# Side-chain choices in an antibody against the GTE10 NET domain

A methionine, hydrophobic among many charged neighbors, marks a largely helical site on the NET domain of the *Arabidopsis thaliana* transcription factor GTE10. Variants of an antibody Fv were modelled against this domain, each compared with the parent sequence, meaning the best design up to that point. All structures and binding outcomes here were computed, and none was measured.

Target sequence: KLRVEPAKLVMTDGEKKKLGQDLMALEEDFPQKIADLLREQSGSDGQSGEGEIEIDIEALSDEILFMVRKLLDDYLREKKKSM

Starting Fv: VH: QVQLVQSGAEVKKPGASVKVSCKASGYTFTIYSIHWVRQAPGQGLEWVGWIYPKLGVAFYAQKFRGRVTMTRDTSISTAYMELSRLRSDDTAVYYCARPRYKGTIEYFDYWGRGTLVTVSS VL: QAVLTQPPSVSGAPGQRVTISCTGSSSNIRASSYFHWYQQLPGTAPKLLIYGNNKRPSGVPDRFSGSKSGTSASLAITGLQAEDEADYYCQSTDYPSPSDVFGGGTQLTVL

Computed backbone of the complex, before any changes:
């Protein structure tokens, strides 16, 4: 019988660190879907003005962290194709 | 070249579970999500959720949380959707779809042919 | 309340222009969101018709066009033909839990 692959429910500290590094490397090319998602999680809103998002990876749920990771992977894959 | 081949039709009784498969070919399976979209007879399209095979994580529409589980087997490039505690209104064609991207624009360009799941007593 | 609202049906005679609206709830659809349109012929899977609000993939005739205003979108079909008789769905992203959402669909009848 094939080994059942467990659902990945927890992002490790190493994975969080890598995610943070990859997000910081984006600087000016921050994807809209990720920005919107993070803005909603901070609870601050869209009123405070444009573009500045304070990200505390340790405060985000694992579900949100994995969604950000997936969206970032999508963005980086497509950016690589355009090079 | 991208192909999504789905498992055959299923007939189930209320309260049972069903597991639909979607075998992918023509691309690197692990780095693109697989979305599931269903359509009840005579009705519109309803998004169920996605799985990201690289990480084995899934995100479900609120309506299906608690009843749907999406999994994958990367060794055979296959995604699965399992729906439990079936009701007659779960009768639908279940499609798998892979997104395509232009920059940050995501849209569904690749669809399986669909799997009819009929729930009847 | 529906996140994307489409009329249930529209009709037109051959050669005419029809439009199909897709009204987005402003609490769920952002002004920066993209809209996509799918055509579904009876008994078949949906087929992409318009992506990114107004772009046509290769093989889609230029009589199909899309547009967006705020959180709402419109599909226009000019020079209506019998083979255009199908169901049409808009699709966008439902925030804040970013998920995909389809409109309820519009049945186009060619008279």
């Amino acid at each position: 019988k094939l080994r059942v692959e467990p659902a990945k429910l927890v992002m490790t500290d190493g994975e969080k660190k890598k995610l943070g590094q990859d997000l910081m490397a984006l600087e000016e090319d921050f994807p809209q879907k990720i920005a919107d998602l993070l803005r909603e999680q901070s609870g601050s809103d869209g009123q405070s003005g444009e573009g500045e998002i304070e990200i505390d990876i340790e405060a985000l749920s694992d579900e949100i962290l994995f969604m950000v990771r997936k969206l970032l992977d999508d963005y980086l894959r497509e950016k690589k194709k355009s090079m | 070249q991208v192909q999504l081949v789905q498992s055959g039709a299923e007939v189930k009784k209320p309260g049972a579970s069903v597991k639909v498969s979607c075998k992918a070919s023509g691309y690197t399976f692990t780095i693109y999500s697989i979305h599931w979209v269903r359509q009840a007879p005579g009705q519109g399209l309803e998004w169920v959720g996605w799985i990201y095979p690289k990480l084995g994580v899934a995100f479900y529409a609120q309506k299906f949380r608690g009843r749907v589980t999406m999994t994958r087997d990367t060794s055979i490039s296959t995604a699965y959707m399992e729906l439990s505690r079936l009701r007659s209104d779960d009768t639908a064609v279940y499609y798998c779809a892979r997104p395509r991207y232009k920059g940050t624009i995501e849209y569904f360009d690749y669809w399986g042919r669909g799997t009819l799941v009929t729930v009847s007593s | 309340q529906a996140v994307l609202t489409q009329p249930p049906s529209v009709s037109g005679a051959p050669g005419q222009r029809v439009t199909i609206s897709c009204t987005g709830s402003s609490s769920n659809i952002r002004a920066s969101s993209y809209f996509h349109w799918y055509q579904q012929l009876p008994g078949t899977a949906p087929k992409l018709l318009i992506y990114g609000n107004n772009k046509r993939p290769s093989g889609v005739p230029d009589r199909f066009s899309g547009s967006k205003s705020g959180t709402s979108a419109s599909l226009a079909i000019t020079g209506l033909q019998a083979e255009d008789e199908a169901d049409y769905y808009c699709q966008s992203t439902d925030y804040p839990s970013p998920s995909d959402v389809f409109g309820g669909g519009t049945q186009l009848t060619v008279l």

Residues are numbered sequentially along each chain, without an antibody numbering scheme.

## Heavy-chain CDR-H1 and CDR-H3

Heavy-chain Tyr32His changed a CDR-H1 residue whose partners were unknown, because the starting Fv could not be placed reliably on the target. With this mutation, the Fv was predicted to bind more loosely, though with some doubt. Its placement was also uncertain, so no contact explained the result, and Tyr32 stayed.

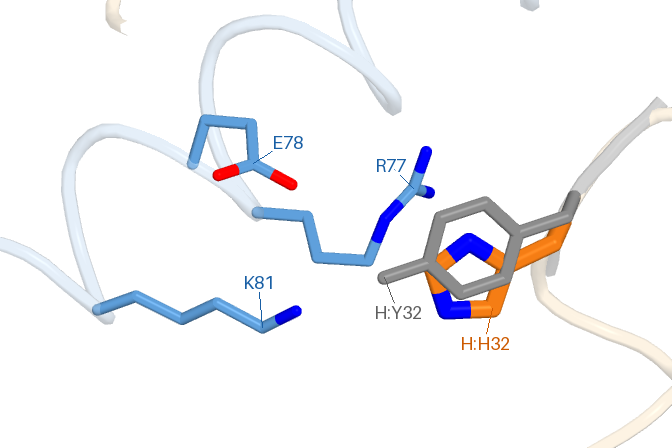
Heavy-chain Tyr32His is shown with the old side chain in gray, the new one in orange, and target Arg77, Glu78 and Lys81 in blue. These views use one predicted model apiece and draw its polar contacts as dashes; the text follows the consensus of the predictions, so the two can differ.

Heavy-chain Glu106Thr removed a negative charge from CDR-H3, again with no known partner. The modelled consequence was probably weaker binding. This variant also lacked a dependable structure to interpret, and the parent sequence was kept.

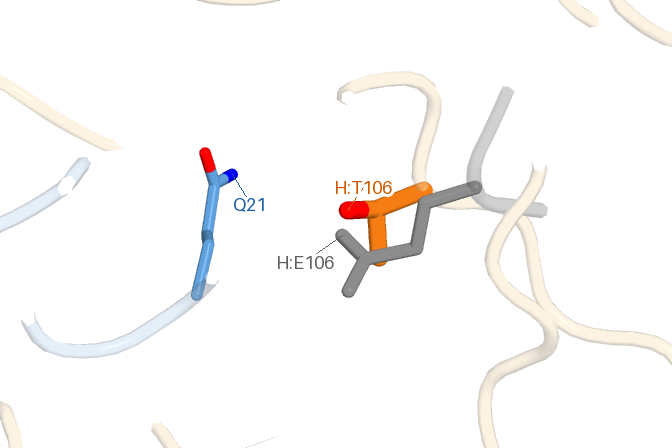
Heavy-chain Glu106Thr is shown near target Gln21, with the old binder superimposed on the new pose.

## Light-chain CDR-L3

Light-chain Thr93Tyr replaced a small residue, its contacts likewise undefined, with an aromatic one. Binding rose sharply, according to the model. The Fv now took a defined position, with Tyr93 lying against target Lys33. A ring can cover the hydrocarbon stem of a lysine, which may have helped settle the complex. This variant became the parent sequence.

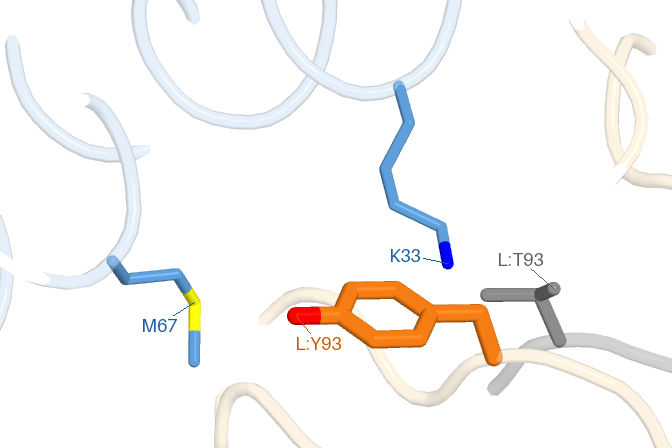
Light-chain Thr93Tyr is shown with target Lys33 and Met67.

## The heavy-chain loops and their charged neighbors

Heavy-chain Lys54His altered a CDR-H2 lysine that formed a salt bridge with target Asp73. In silico, affinity was on par with the parent sequence, which was retained. Histidine only grazed Asp73, and light-chain Arg30 lost its hold on target Asp36. The salt bridge at position 54 therefore seemed dispensable.

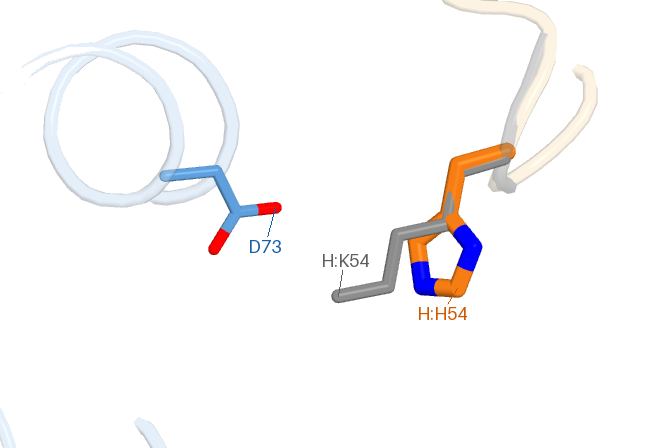
Heavy-chain Lys54His is shown with target Asp73.

Heavy-chain Ile31Asp changed a CDR-H1 residue that rested against target Arg77 and made a backbone hydrogen bond to it. With aspartate in place, the Fv was predicted to outbind the parent sequence. Asp31 kept those interactions and added a salt bridge to Arg77, while light-chain Tyr95 gained contact with target Glu40. An acid probably suited the arginine better than a hydrocarbon did. The mutation was carried forward.

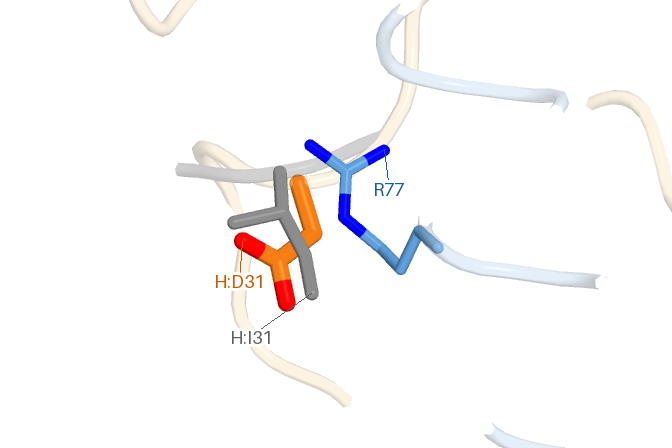
Heavy-chain Ile31Asp is shown with target Arg77.

Heavy-chain Glu106Tyr replaced a glutamate that bridged target Lys33 and Lys70 but also lay near the like charge of Asp74. Once mutated, the Fv bound more loosely in the model. Tyrosine touched and hydrogen-bonded to Lys33, and CDR-L3 gained contacts with target Gln41, but the salt bridges were gone. Pairing with the lysines apparently outweighed any repulsion from Asp74, and Glu106 stayed.

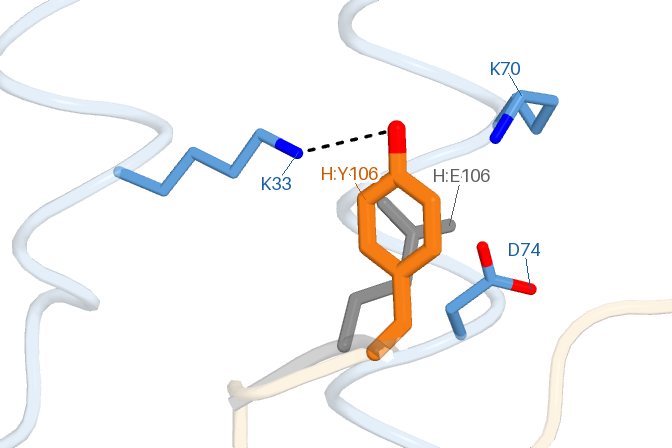
Heavy-chain Glu106Tyr is shown with target Lys33, Lys70 and Asp74.

Heavy-chain Lys102Ser shortened a CDR-H3 side chain that had no persistent target partner. The predicted consequence was slightly better binding, and the mutation joined the parent sequence. Serine found no lasting partner either, so the contacts did not explain the gain.

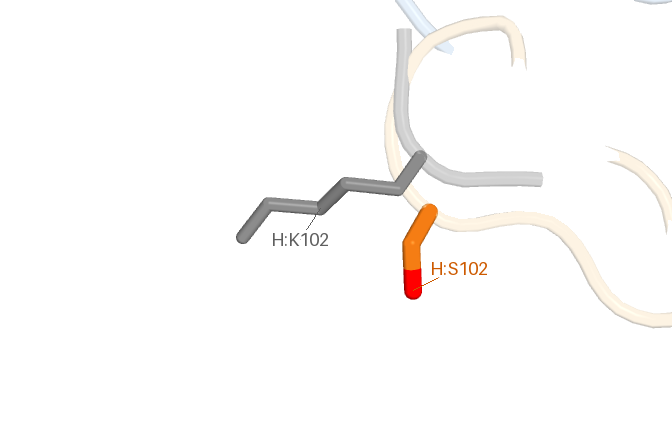
Heavy-chain Lys102Ser is shown with no target residue near enough to draw.

## The light-chain loops around target Asp36 and Leu37

Light-chain Tyr93Trp enlarged the ring that lay against target Lys33. Binding dropped, according to the model. Tryptophan kept that contact, reached target Leu37 and hydrogen-bonded to Asp36, but light-chain Arg30 and Ser32 lost contacts with Asp36. The larger ring may have gained its partners at its neighbors' expense. Tyr93 was retained.

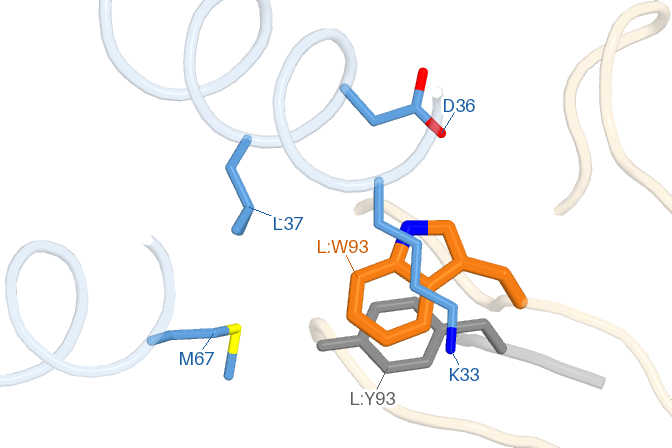
Light-chain Tyr93Trp is shown with target Lys33, Asp36, Leu37 and Met67.

Light-chain Pro98Ile changed the CDR-L3 residue nestled against target Leu37, Ile64 and Met67. Computed affinity fell far below that of the parent sequence, so proline stayed. Isoleucine touched Leu37 and Met67 but missed Ile64, while light-chain Arg30 parted from target Asp36 and light-chain Tyr95 from target Lys33. Although hydrophobic, isoleucine was probably too bulky to sit in this patch without shifting the loops.

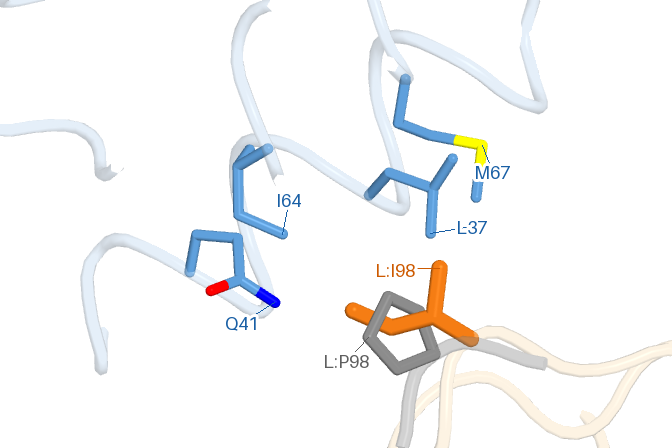
Light-chain Pro98Ile is shown with target Leu37, Gln41, Ile64 and Met67.

Light-chain Arg30His replaced a CDR-L1 arginine that formed salt bridges with target Asp36 and Glu40. With histidine in place, the Fv was predicted to match the parent sequence, which was kept. His30 hydrogen-bonded to Asp36 and touched target Gln32, perhaps compensating for the lost ion pairs.

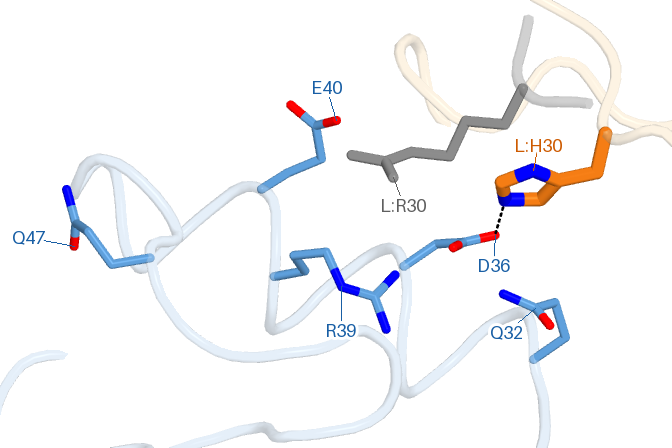
Light-chain Arg30His is shown with target Gln32, Asp36, Arg39 and Glu40.

Light-chain Tyr95Lys removed a CDR-L3 ring that spread across target Lys33, Asp36, Leu37 and Glu40. Once lysine was introduced, the modelled Fv bound more loosely. The new residue made a salt bridge with Glu40 and still touched Asp36, but no longer covered Lys33 or Leu37. An exposed ion pair seemed a poor exchange for broad packing, and Tyr95 remained.

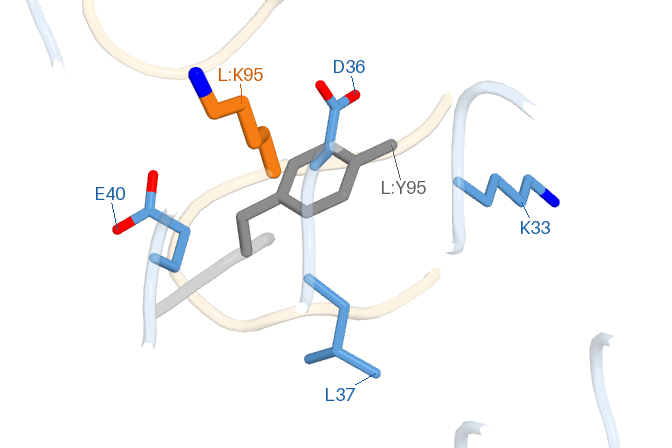
Light-chain Tyr95Lys is shown with target Lys33, Asp36, Leu37 and Glu40.

Light-chain Tyr95Phe removed only the hydroxyl from that same ring. Predicted binding held, and the parent sequence stood. Phenylalanine covered the same target residues as tyrosine, suggesting that the ring mattered more than its hydroxyl.

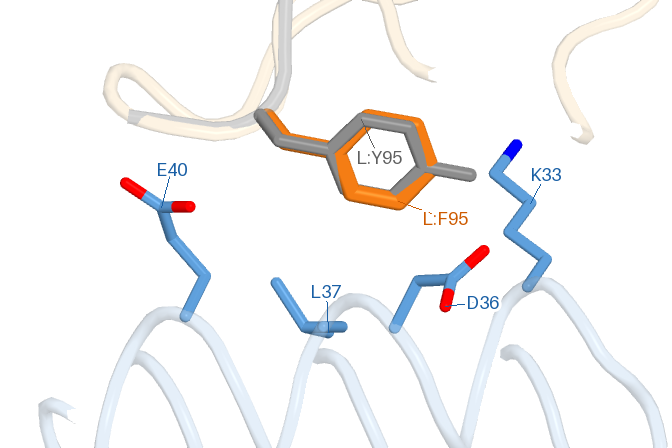
Light-chain Tyr95Phe is shown with target Lys33, Asp36, Leu37 and Glu40.

## The target helix bearing Met67

Heavy-chain Phe59Met exchanged a CDR-H2 ring, in contact with target Glu63 and Met67, for a flexible side chain. Binding held steady in the model, and the mutation was not kept. Methionine retained the Met67 contact but not Glu63, so hydrophobic contact with Met67 may have been sufficient here.

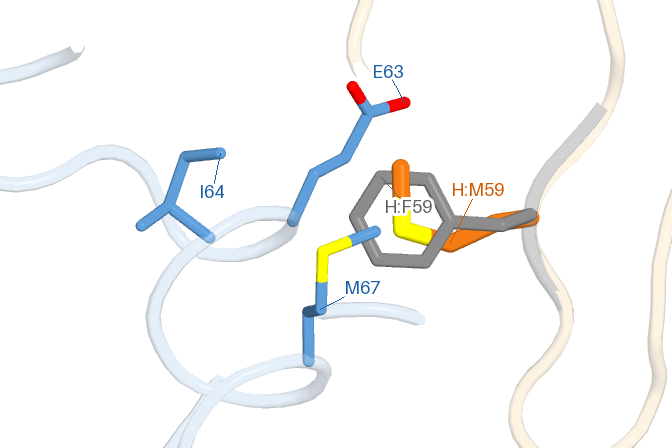
Heavy-chain Phe59Met is shown with target Glu63, Ile64 and Met67.

Light-chain Pro98Val put a small branched residue where proline met target Leu37, Ile64 and Met67. In silico, affinity was level with the parent sequence, which remained unchanged. Valine preserved these contacts, including the one with Ile64 that isoleucine had lost. Since valine is just one carbon smaller than isoleucine, the position appeared to need compactness more than the proline ring itself.

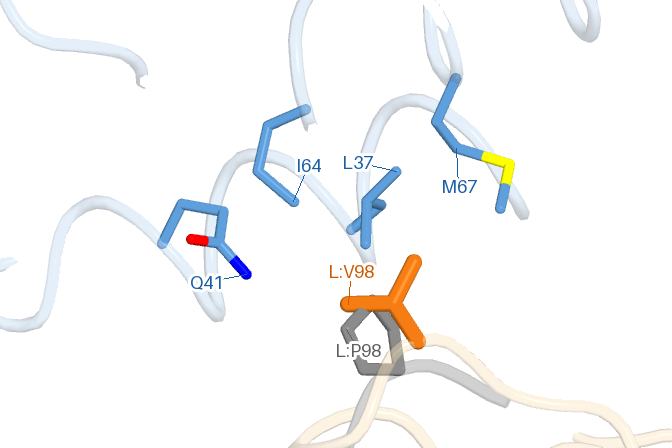
Light-chain Pro98Val is shown with target Leu37, Gln41, Ile64 and Met67.

Heavy-chain Lys54Tyr substituted a large ring for the lysine paired with target Asp73. With tyrosine in place, the Fv was predicted to fall far short of the parent sequence, and Lys54 stayed. The complex could no longer be modelled reliably, leaving no contacts to interpret. Because histidine had given up the salt bridge without penalty, tyrosine's bulk or shape was a likelier cause than the lost charge.

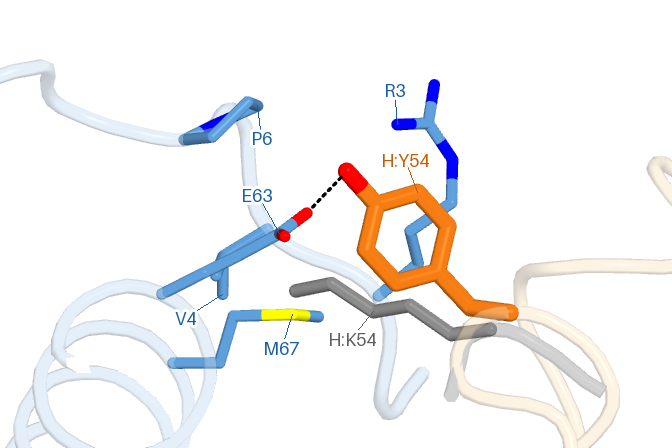
Heavy-chain Lys54Tyr is shown with target Arg3, Val4, Pro6, Glu63 and Met67, with the old binder superimposed on the new pose.

Heavy-chain Trp50Met replaced the CDR-H2 indole that lay against target Met67 and Lys70. With this mutation, the modelled Fv bound slightly more loosely. Methionine reached the same residues, but several light-chain contacts lapsed, including that of Pro98 with target Met67. The broad, rigid indole may have supported the surrounding interface better, and it was retained.

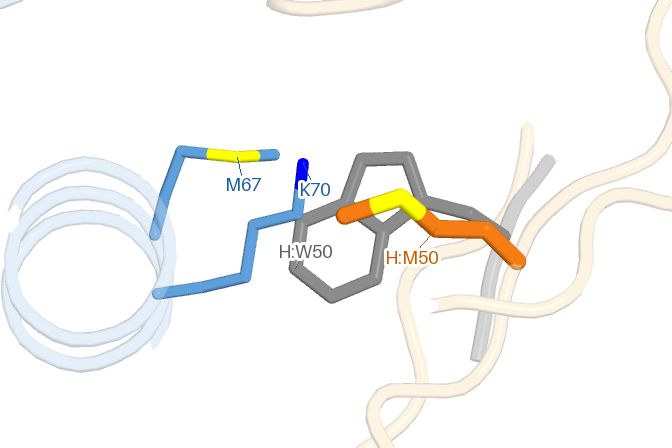
Heavy-chain Trp50Met is shown with target Met67 and Lys70.

## CDR-H1 and CDR-L1

Heavy-chain Tyr32His was made again, now in a parent sequence whose tyrosine leaned on target Arg77 and hydrogen-bonded to Lys81. The predicted consequence was essentially unchanged binding, and tyrosine stayed. Histidine kept the Arg77 contact and hydrogen-bonded to that residue instead of Lys81, plausibly an even trade.

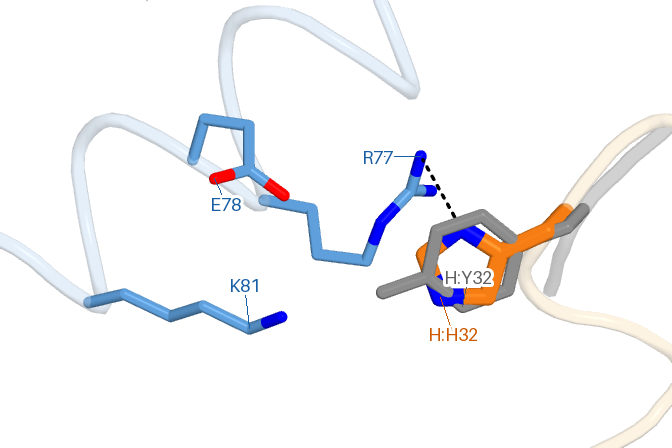
Heavy-chain Tyr32His is shown with target Arg77, Glu78 and Lys81.

Light-chain Arg30Glu reversed the charge that paired with target Asp36 and Glu40. Binding declined, according to the model, and Arg30 was kept. Glutamate still touched Asp36 but now lay close to those acids with a like charge. Given that histidine had been tolerated, repulsion probably mattered more than the loss of arginine.

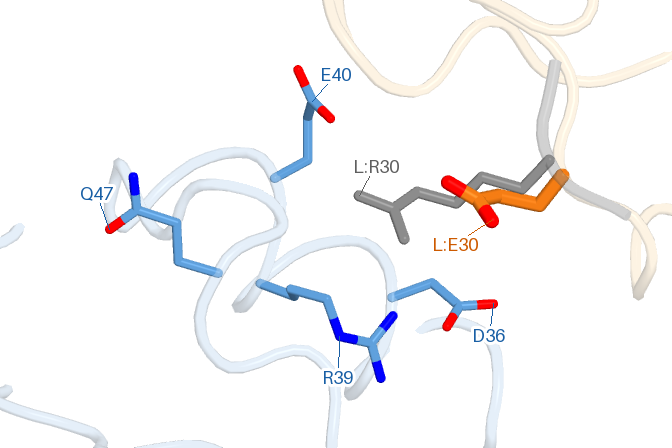
Light-chain Arg30Glu is shown with target Asp36, Arg39, Glu40 and Gln47.

## The whole interface

The best design combined heavy-chain Ile31Asp/Lys102Ser with light-chain Thr93Tyr. It was predicted to bind far better than the starting Fv, and its interface was modelled with moderate confidence.

Final Fv: VH: QVQLVQSGAEVKKPGASVKVSCKASGYTFTDYSIHWVRQAPGQGLEWVGWIYPKLGVAFYAQKFRGRVTMTRDTSISTAYMELSRLRSDDTAVYYCARPRYSGTIEYFDYWGRGTLVTVSS VL: QAVLTQPPSVSGAPGQRVTISCTGSSSNIRASSYFHWYQQLPGTAPKLLIYGNNKRPSGVPDRFSGSKSGTSASLAITGLQAEDEADYYCQSYDYPSPSDVFGGGTQLTVL

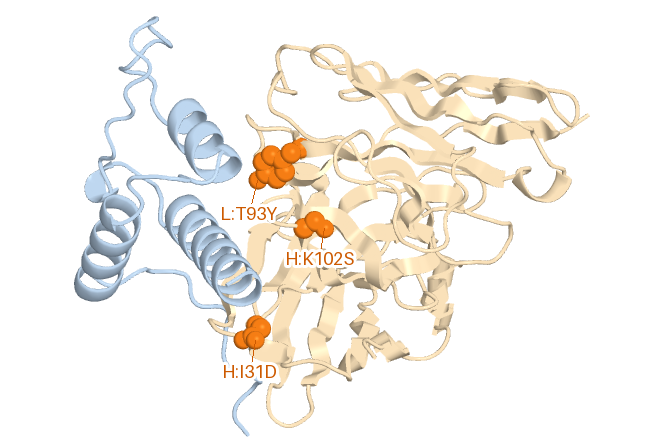
The final complex is shown with the target in pale blue, the binder in pale orange and the side chains that differ from the start as orange spheres.

On the light chain, the predictions favored carefully sized packing from CDR-L3. This meant tyrosine at position 93 against target Lys33, tyrosine or phenylalanine at 95 across the same helix, and proline or valine at 98 against target Leu37, Ile64 and Met67. In CDR-L1, position 30 accepted arginine or histidine as a partner for target Asp36.

On the heavy chain, they favored acids opposite the target's basic residues: Glu106 between target Lys33 and Lys70, and Asp31 beside target Arg77, although the Asp31 salt bridge was absent from the final model. Against target Met67, tryptophan was slightly preferred at heavy-chain position 50, while phenylalanine or methionine served at 59.

The predictions disfavored extra bulk in the form of light-chain Trp93 or Ile98 and heavy-chain Tyr54. They also argued against an acid at light-chain position 30, trading the ring at light-chain 95 for lysine, and giving up the charge at heavy-chain 106.